User: The target is a nuclear transport factor 2 family protein from Micromonospora: MIDQSTVTAWVRRYERAWRTSGTDQLDGLFTADATYRMTPFEQPSHGLDALRVRWDAERAGPDEEFTMDFDVVAVDDPRAVVRLEVRYGPPDPQHFRDLWILDFAPDGRCRAFEEWPFRSERPTPHQAP

The starting design is a 78-residue minibinder: MVKKLRVRVVDGKPFAIMEDENGNVLEAEFKDGKFVDEEEVLNFISPFHARAIGVKISRAVESGKINVDEDKEYVVEL

Structure prediction before any mutation:
Amino acid sequence: MIDQSTVTAWVRRYERAWRTSGTDQLDGLFTADATYRMTPFEQPSHGLDALRVRWDAERAGPDEEFTMDFDVVAVDDPRAVVRLEVRYGPPDPQHFRDLWILDFAPDGRCRAFEEWPFRSERPTPHQAP
Amino acid sequence: MVKKLRVRVVDGKPFAIMEDENGNVLEAEFKDGKFVDEEEVLNFISPFHARAIGVKISRAVESGKINVDEDKEYVVEL
Repeated sequence: MIDQSTVTAWVRRYERAWRTSGTDQLDGLFTADATYRMTPFEQPSHGLDALRVRWDAERAGPDEEFTMDFDVVAVDDPRAVVRLEVRYGPPDPQHFRDLWILDFAPDGRCRAFEEWPFRSERPTPHQAP
Repeated sequence: MVKKLRVRVVDGKPFAIMEDENGNVLEAEFKDGKFVDEEEVLNFISPFHARAIGVKISRAVESGKINVDEDKEYVVEL
């Protein structure tokens, strides 16, 4: 059964994996045959091997400075919707808002991950405060 | 997702040449640590992926692996 507390715990484990070198923690987060897309317009990728490559491609390194805040907007077992705020620090400070649509397998791992990322507009350098 | 990343310098202007897993290619000018037309890049790949690619290109330029004063093409490891 998926509820607010189990989804919250899963998102915190996701954050730990993002902050950890390598991709070994993904086995506990996603099913072996999970599908995922990191924008709504791309075709979904399939499986943990493809996810490991994508995971590293979307990080600049595990020591990258950022904060991640979230709330679980809705749960309709086995589906959840999570809204996130991600704020990067140097060298390229950016603020992202994410909406995740997640489907879970009975064992609590994610079997379908759909990310809707939005980035704040940046000021041009000559117009910055 | 970008599977192949190259950078081509033309008249002092670096262009990222990004090929996805389906063979679609986007060539986008990169300047001073960011893409000149960010909207076209974001229509091609996720914002997180675009940011990570930008950081990798910047590191290659800062280290001298890419020389922006010489018209050449480079392979950049993802």

What is the site like?

Model: The target offers aromatic side chains (Trp18, Tyr88, Phe96), many acids (including Glu58, Asp92, Asp98 and Glu115), a few arginines such as Arg119, and the small Ala57 and Ala60. Every structure and outcome here is a computed prediction, with no laboratory measurement behind it. The starting binder has no reliable placement on the target.

User: The first round is Phe48→Val, in the binder's second helix. What happens?

Model: Predicted affinity is essentially unchanged, so the starting sequence remains the working design. Val48 rests against the target's Phe96, but that contact brings no evident gain.

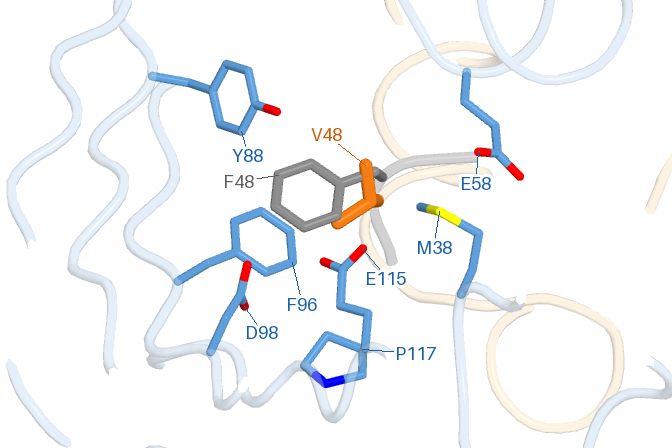
Phe48→Val, with the old side chain gray, the new one orange, and target residues including Tyr88, Phe96 and Asp98 blue. These views use one predicted model apiece and draw its polar contacts as dashes; the text goes by what most predictions agree on, which may be fewer bonds.

User: And Leu42→Trp, in the first helix?

Model: Expected affinity holds level, and the swap is not kept. The indole lies against the target's Phe96 and Arg119, apparently to no net benefit.

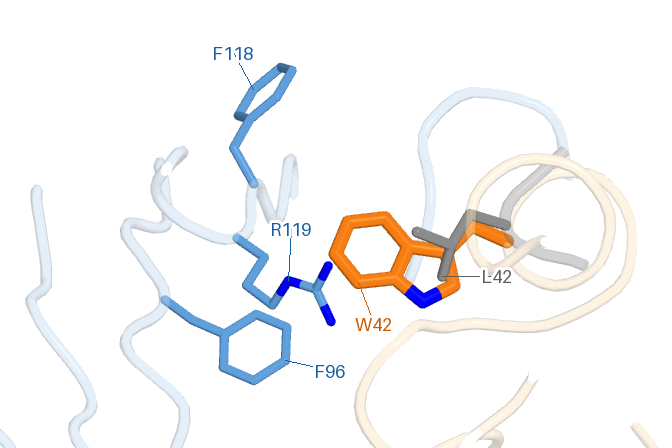
Leu42→Trp beside target Phe96, Phe118 and Arg119.

User: What about Ala52→Leu, in the second helix?

Model: Predicted affinity falls, so Ala52 stays. Neither version docks reliably, which leaves the cost of the larger side chain unexplained.

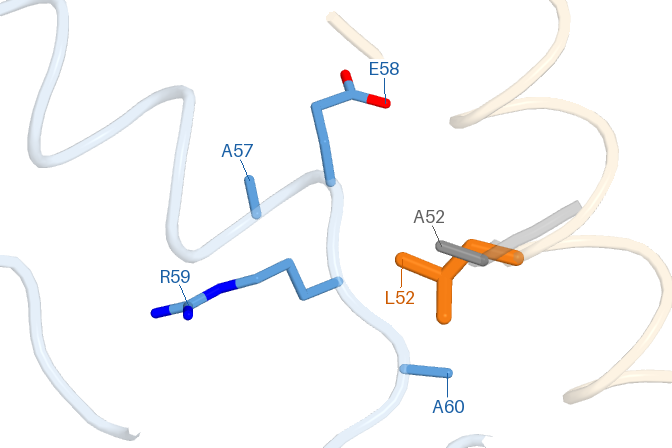
Ala52→Leu with target residues Ala57 through Ala60.

User: Arg51→Ala, next door?

Model: This is expected to reduce affinity and is dropped. It removes a long, positive side chain, but the placement is too uncertain to identify a lost contact.

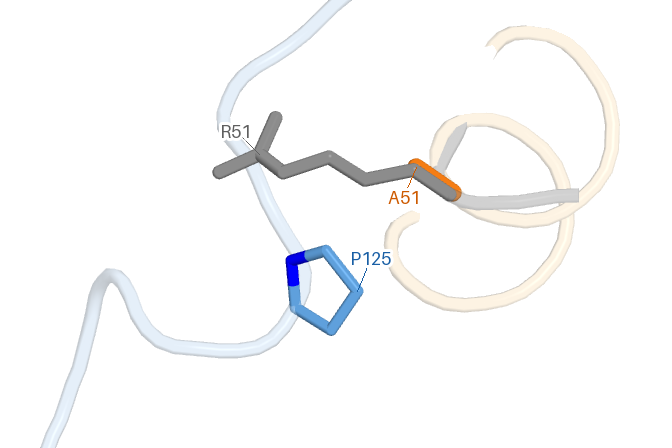
Arg51→Ala near target Pro125, with the old binder laid onto the new pose.

User: Met1→Asp, at the binder's amino terminus?

Model: Modelled affinity falls, and Met1 is retained. A short acid replaces a flexible hydrophobic chain, with no trustworthy complex to show why that matters.

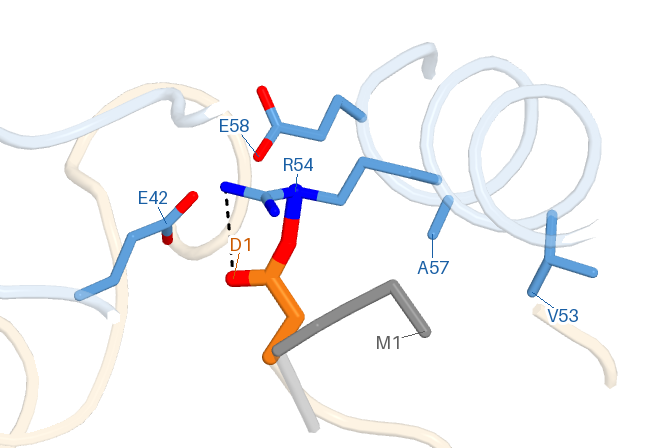
Met1→Asp with target Val53, Arg54 and Ala57.

User: How does Arg59→Leu fare, in the binder's second helix?

Model: It lowers predicted affinity and is discarded. Trading charge for a hydrophobic group leaves the binding mode unresolved.

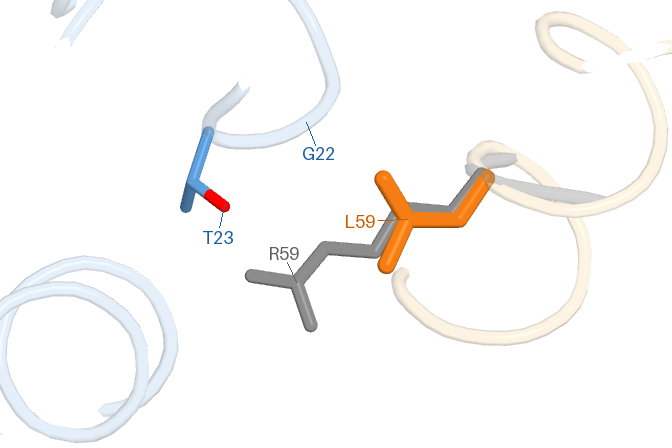
Arg59→Leu near target Gly22 and Thr23, with the old binder laid onto the new pose.

User: Ser46→Met, in the loop before that helix?

Model: A reduction in affinity is expected, so serine stays. Methionine adds bulk and removes a hydroxyl, though neither version has dependable contacts to compare.

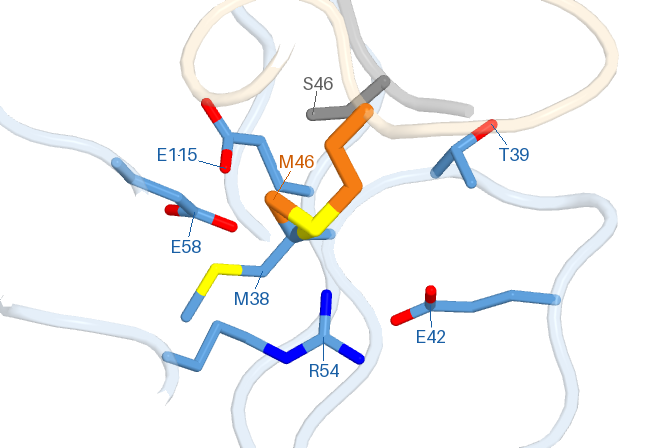
Ser46→Met with target Met38, Arg54 and Glu58.

User: Val55→Glu, back in the second helix?

Model: Predicted affinity goes down, and Val55 remains. An added acid might suit this acidic site poorly, but without a settled pose that is conjecture.

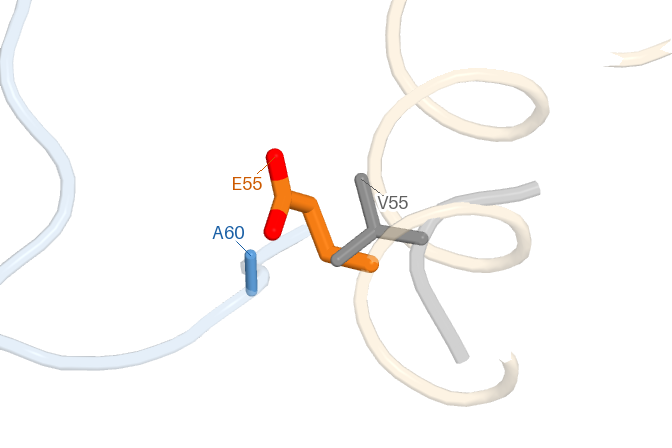
Val55→Glu beside target Ala60.

User: And its neighbour, Lys56→Glu?

Model: The charge reversal is expected to reduce affinity and is set aside. The binder still finds no clear position, so no contact accounts for the loss.

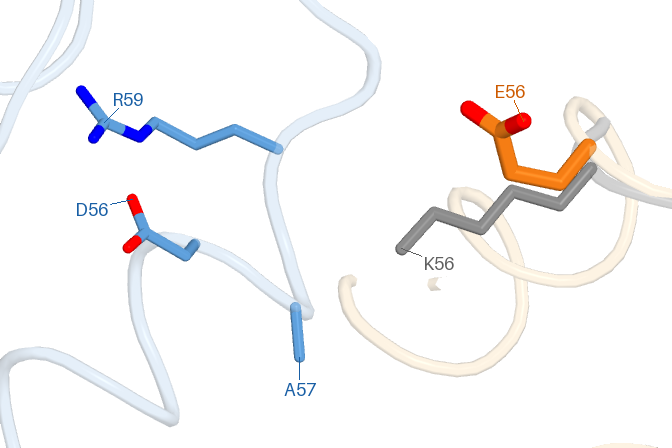
Lys56→Glu with target Asp56, Ala57 and Arg59.

User: His49→Glu, in the same helix?

Model: Predicted affinity rises, and this becomes the working design. The binder now takes a defined position, with Glu49 against the target's Ala57. An acid near a helix's amino end can stabilize the helix, which may contribute; the Ala57 contact alone hardly explains the gain.

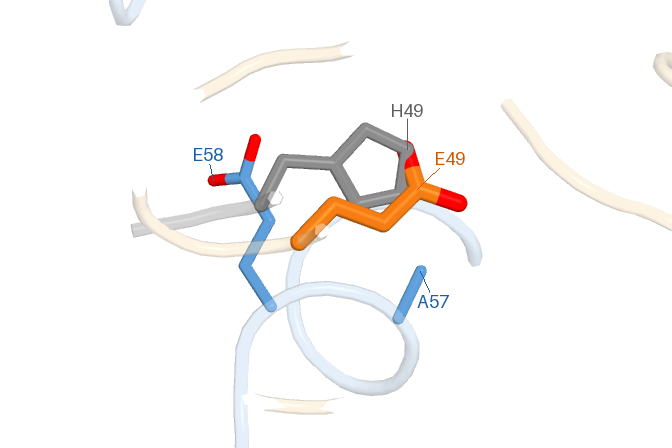
His49→Glu beside target Ala57 and Glu58.

User: What does Phe48→Arg do on that background?

Model: It is expected to enhance affinity greatly and is carried forward. Phe48 lies against the target's Met38, Glu58, Phe96, Glu115 and Pro117. Arg48 still touches Glu58 and Phe96, but adds a hydrogen bond to Tyr88 and salt bridges to Asp98 and Glu115. This pocket is both aromatic and acidic, so it probably rewards a long chain with a positive tip, which neither phenylalanine nor valine supplies. Elsewhere, binder Pro47 gains contact with target Pro117, while the target's Glu58 loses contact with binder Ala52 and sits near the similarly charged Glu49.

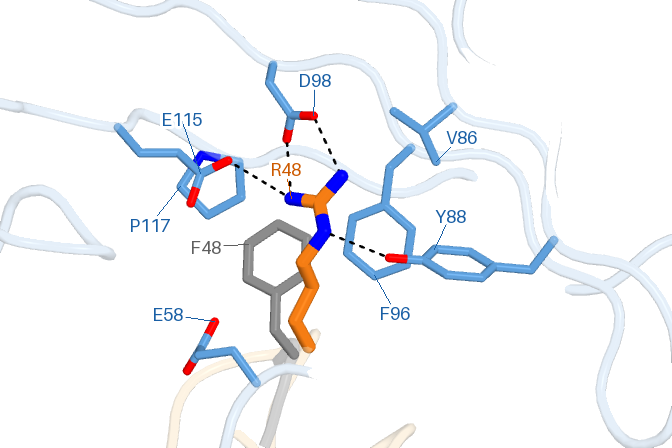
Phe48→Arg among target Tyr88, Phe96, Asp98 and Glu115.

User: Ile45→Arg, in the loop between the helices?

Model: Computed affinity falls, so Ile45 stays. Neither residue touches the target consistently, and the contacts offer no explanation.

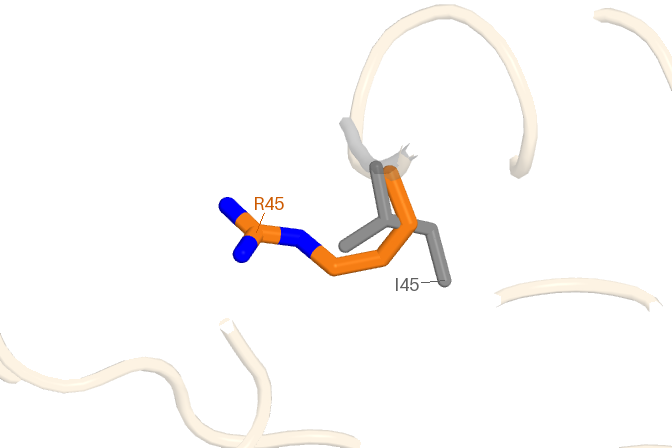
Ile45→Arg, with no target residue close enough to draw.

User: What comes of the round with Arg51→Tyr?

Model: Predicted affinity rises, and Tyr51 joins the working design. Arg51 forms a salt bridge with the target's Glu64, touches Tyr88, Asp92 and Gln94, and hydrogen-bonds to the backbones of Gly89 and Asp92. Tyrosine gives up the Glu64 and Gly89 links, keeps the others and adds Phe96. Binder Arg48 also reaches target Trp18, and binder Ser58 meets Pro91 and hydrogen-bonds to Asp92, although binder Lys34 and Glu38 lose target Arg122. A closer fit against the aromatic patch and adjoining loop plausibly outweighs the losses.

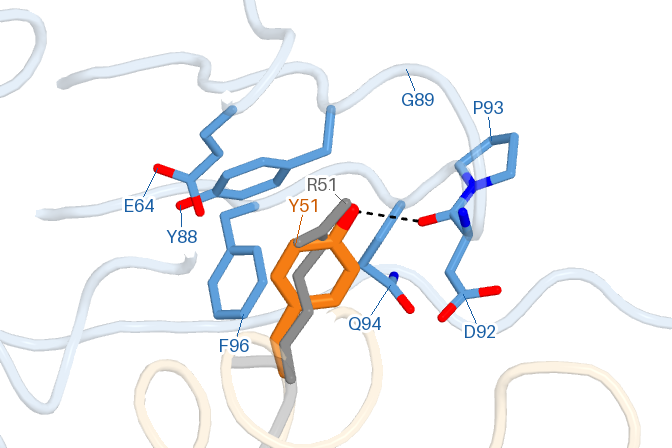
Arg51→Tyr with target Glu64, Tyr88, Asp92, Gln94 and Phe96.

User: Ser46→Lys?

Model: Predicted affinity falls sharply, and the swap is rejected. Ser46 hydrogen-bonds to the target's Glu58, whereas the lysine variant has no reliable placement. Since methionine also loses here, the position seems to need a small residue, even with a target acid nearby.

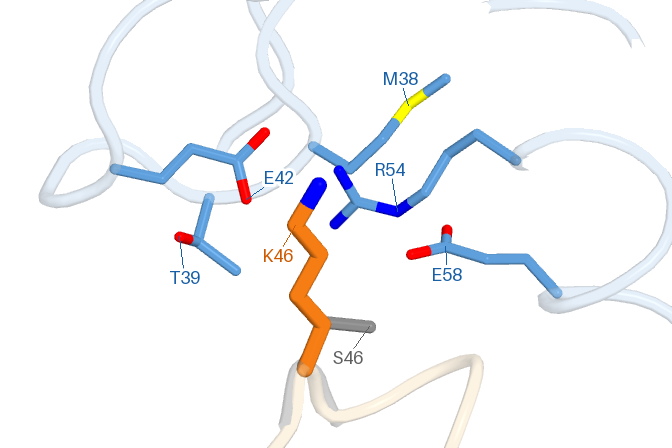
Ser46→Lys near target Glu42, Arg54 and Glu58, with the variant laid onto the earlier pose.

User: Tyr51→Trp?

Model: A large drop in affinity is predicted, so Tyr51 stays. Tryptophan keeps tyrosine's target partners, including the hydrogen bond to the Asp92 backbone, and adds Ala60 and Glu64. Those contacts do not explain the drop, though the larger ring may fit awkwardly.

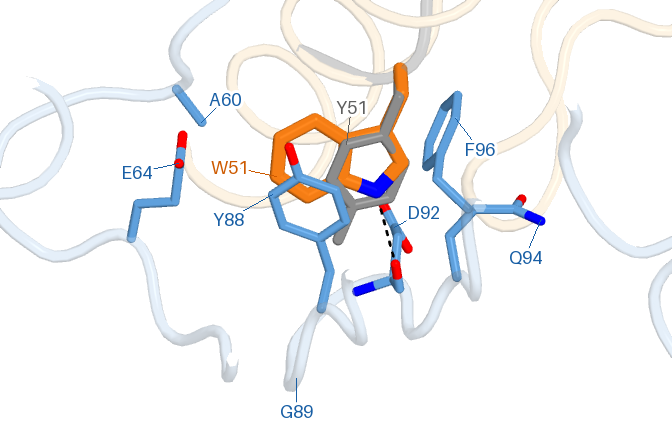
Tyr51→Trp with target Ala60, Glu64, Tyr88, Asp92 and Phe96.

User: And Tyr51→Phe?

Model: This too is expected to reduce affinity steeply and is not adopted. Without the hydroxyl, the side chain cannot hydrogen-bond to the target's Asp92 backbone, and the pose becomes uncertain. Together with tryptophan, this suggests that both ring size and a hydrogen-bond donor matter.

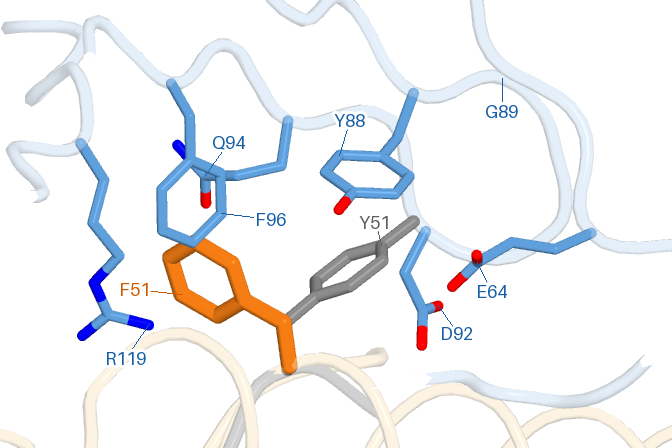
Tyr51→Phe near target Tyr88, Asp92 and Phe96, with the variant laid onto the earlier pose.

User: What about Glu49→Gln?

Model: Modelled affinity falls a long way, so Glu49 is kept. Glutamine still touches the target's Ala57, removes the like-charge pairing with Glu58 and makes a backbone hydrogen bond to it, all of which looks favorable locally. Farther along, however, binder Ser58 loses its hydrogen bond to target Asp92, and binder Arg59 loses its bond to the Ala60 backbone. Glutamate may therefore help seat the whole helix in a way that glutamine and histidine do not.

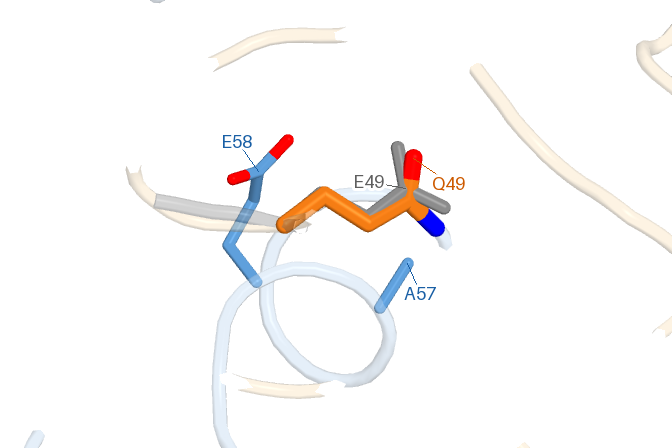
Glu49→Gln beside target Ala57 and Glu58.

User: Glu38→Leu, in the first helix?

Model: The swap is expected to reduce affinity and is left out. Glu38 forms a salt bridge with the target's Arg119 while lying near its Glu121. Leucine merely rests on Arg119, and although binder Pro47 gains a backbone hydrogen bond to that arginine, the salt bridge appears to be worth more.

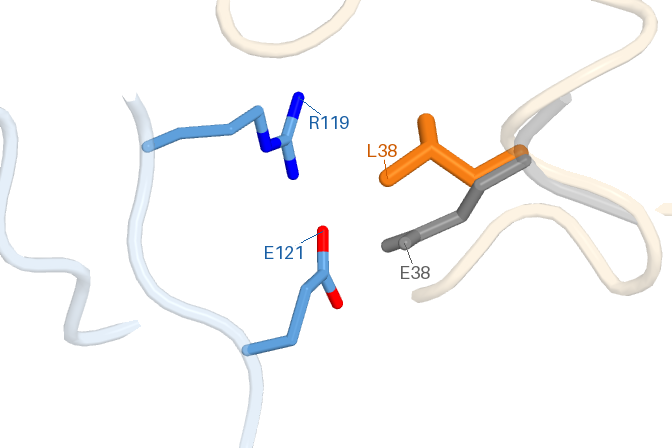
Glu38→Leu with target Arg119 and Glu121.

User: And Glu38→Trp?

Model: Predicted affinity falls heavily, leaving the working design unchanged. Tryptophan trades the salt bridge for contact with the target's Gln94, Phe96 and Arg119, and the binder shifts. Its Gly33 and Lys34 reach target Gln94 and its Leu42 reaches Thr39, but Arg48 loses Tyr88, Phe96 and Asp98. Disturbing that anchor probably explains why tryptophan costs more than leucine.

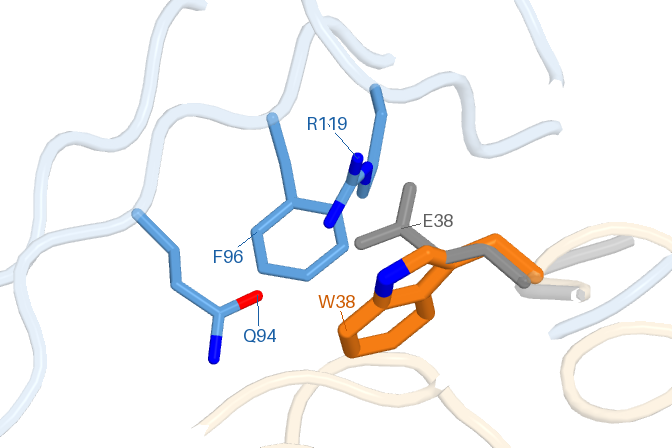
Glu38→Trp near target Gln94, Phe96 and Arg119, with the old binder laid onto the new pose.

User: Which design comes out best overall?

Model: The one carrying His49→Glu, Phe48→Arg and Arg51→Tyr, with predicted affinity far above the start and a confidently modelled interface: MVKKLRVRVVDGKPFAIMEDENGNVLEAEFKDGKFVDEEEVLNFISPREAYAIGVKISRAVESGKINVDEDKEYVVEL

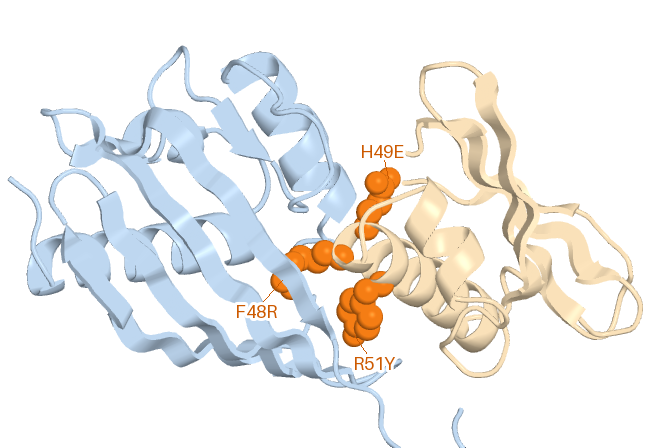
The final complex, with the target pale blue, the binder pale orange, and side chains that differ from the start as orange spheres.

User: So what does this target want from a binder?

Model: The predictions favor an interface carried by the binder's second helix. Arginine at 48 pairs with the target's Asp98 and Glu115 amid aromatic rings. Tyrosine at 51 lies against Tyr88 and Phe96 while bonding to the Asp92 backbone. Glutamate is preferred at 49 despite the target's nearby Glu58.

Outside that helix, they favor a small hydrogen-bonding serine at 46, facing target Glu58, and an acid at 38, facing target Arg119. Binder Met1, Ala52, Val55, Lys56 and Arg59 line the target's Val53 to Ala60 stretch and seem worth keeping, though each is varied only once, before the pose settles.

They disfavor long side chains at 46, hydrophobic replacements at 38, glutamine at 49, arginine at 45, and phenylalanine or tryptophan at 51. Extra contact or a removed repulsion is not enough to raise predicted affinity, particularly when it costs an existing salt bridge or hydrogen bond.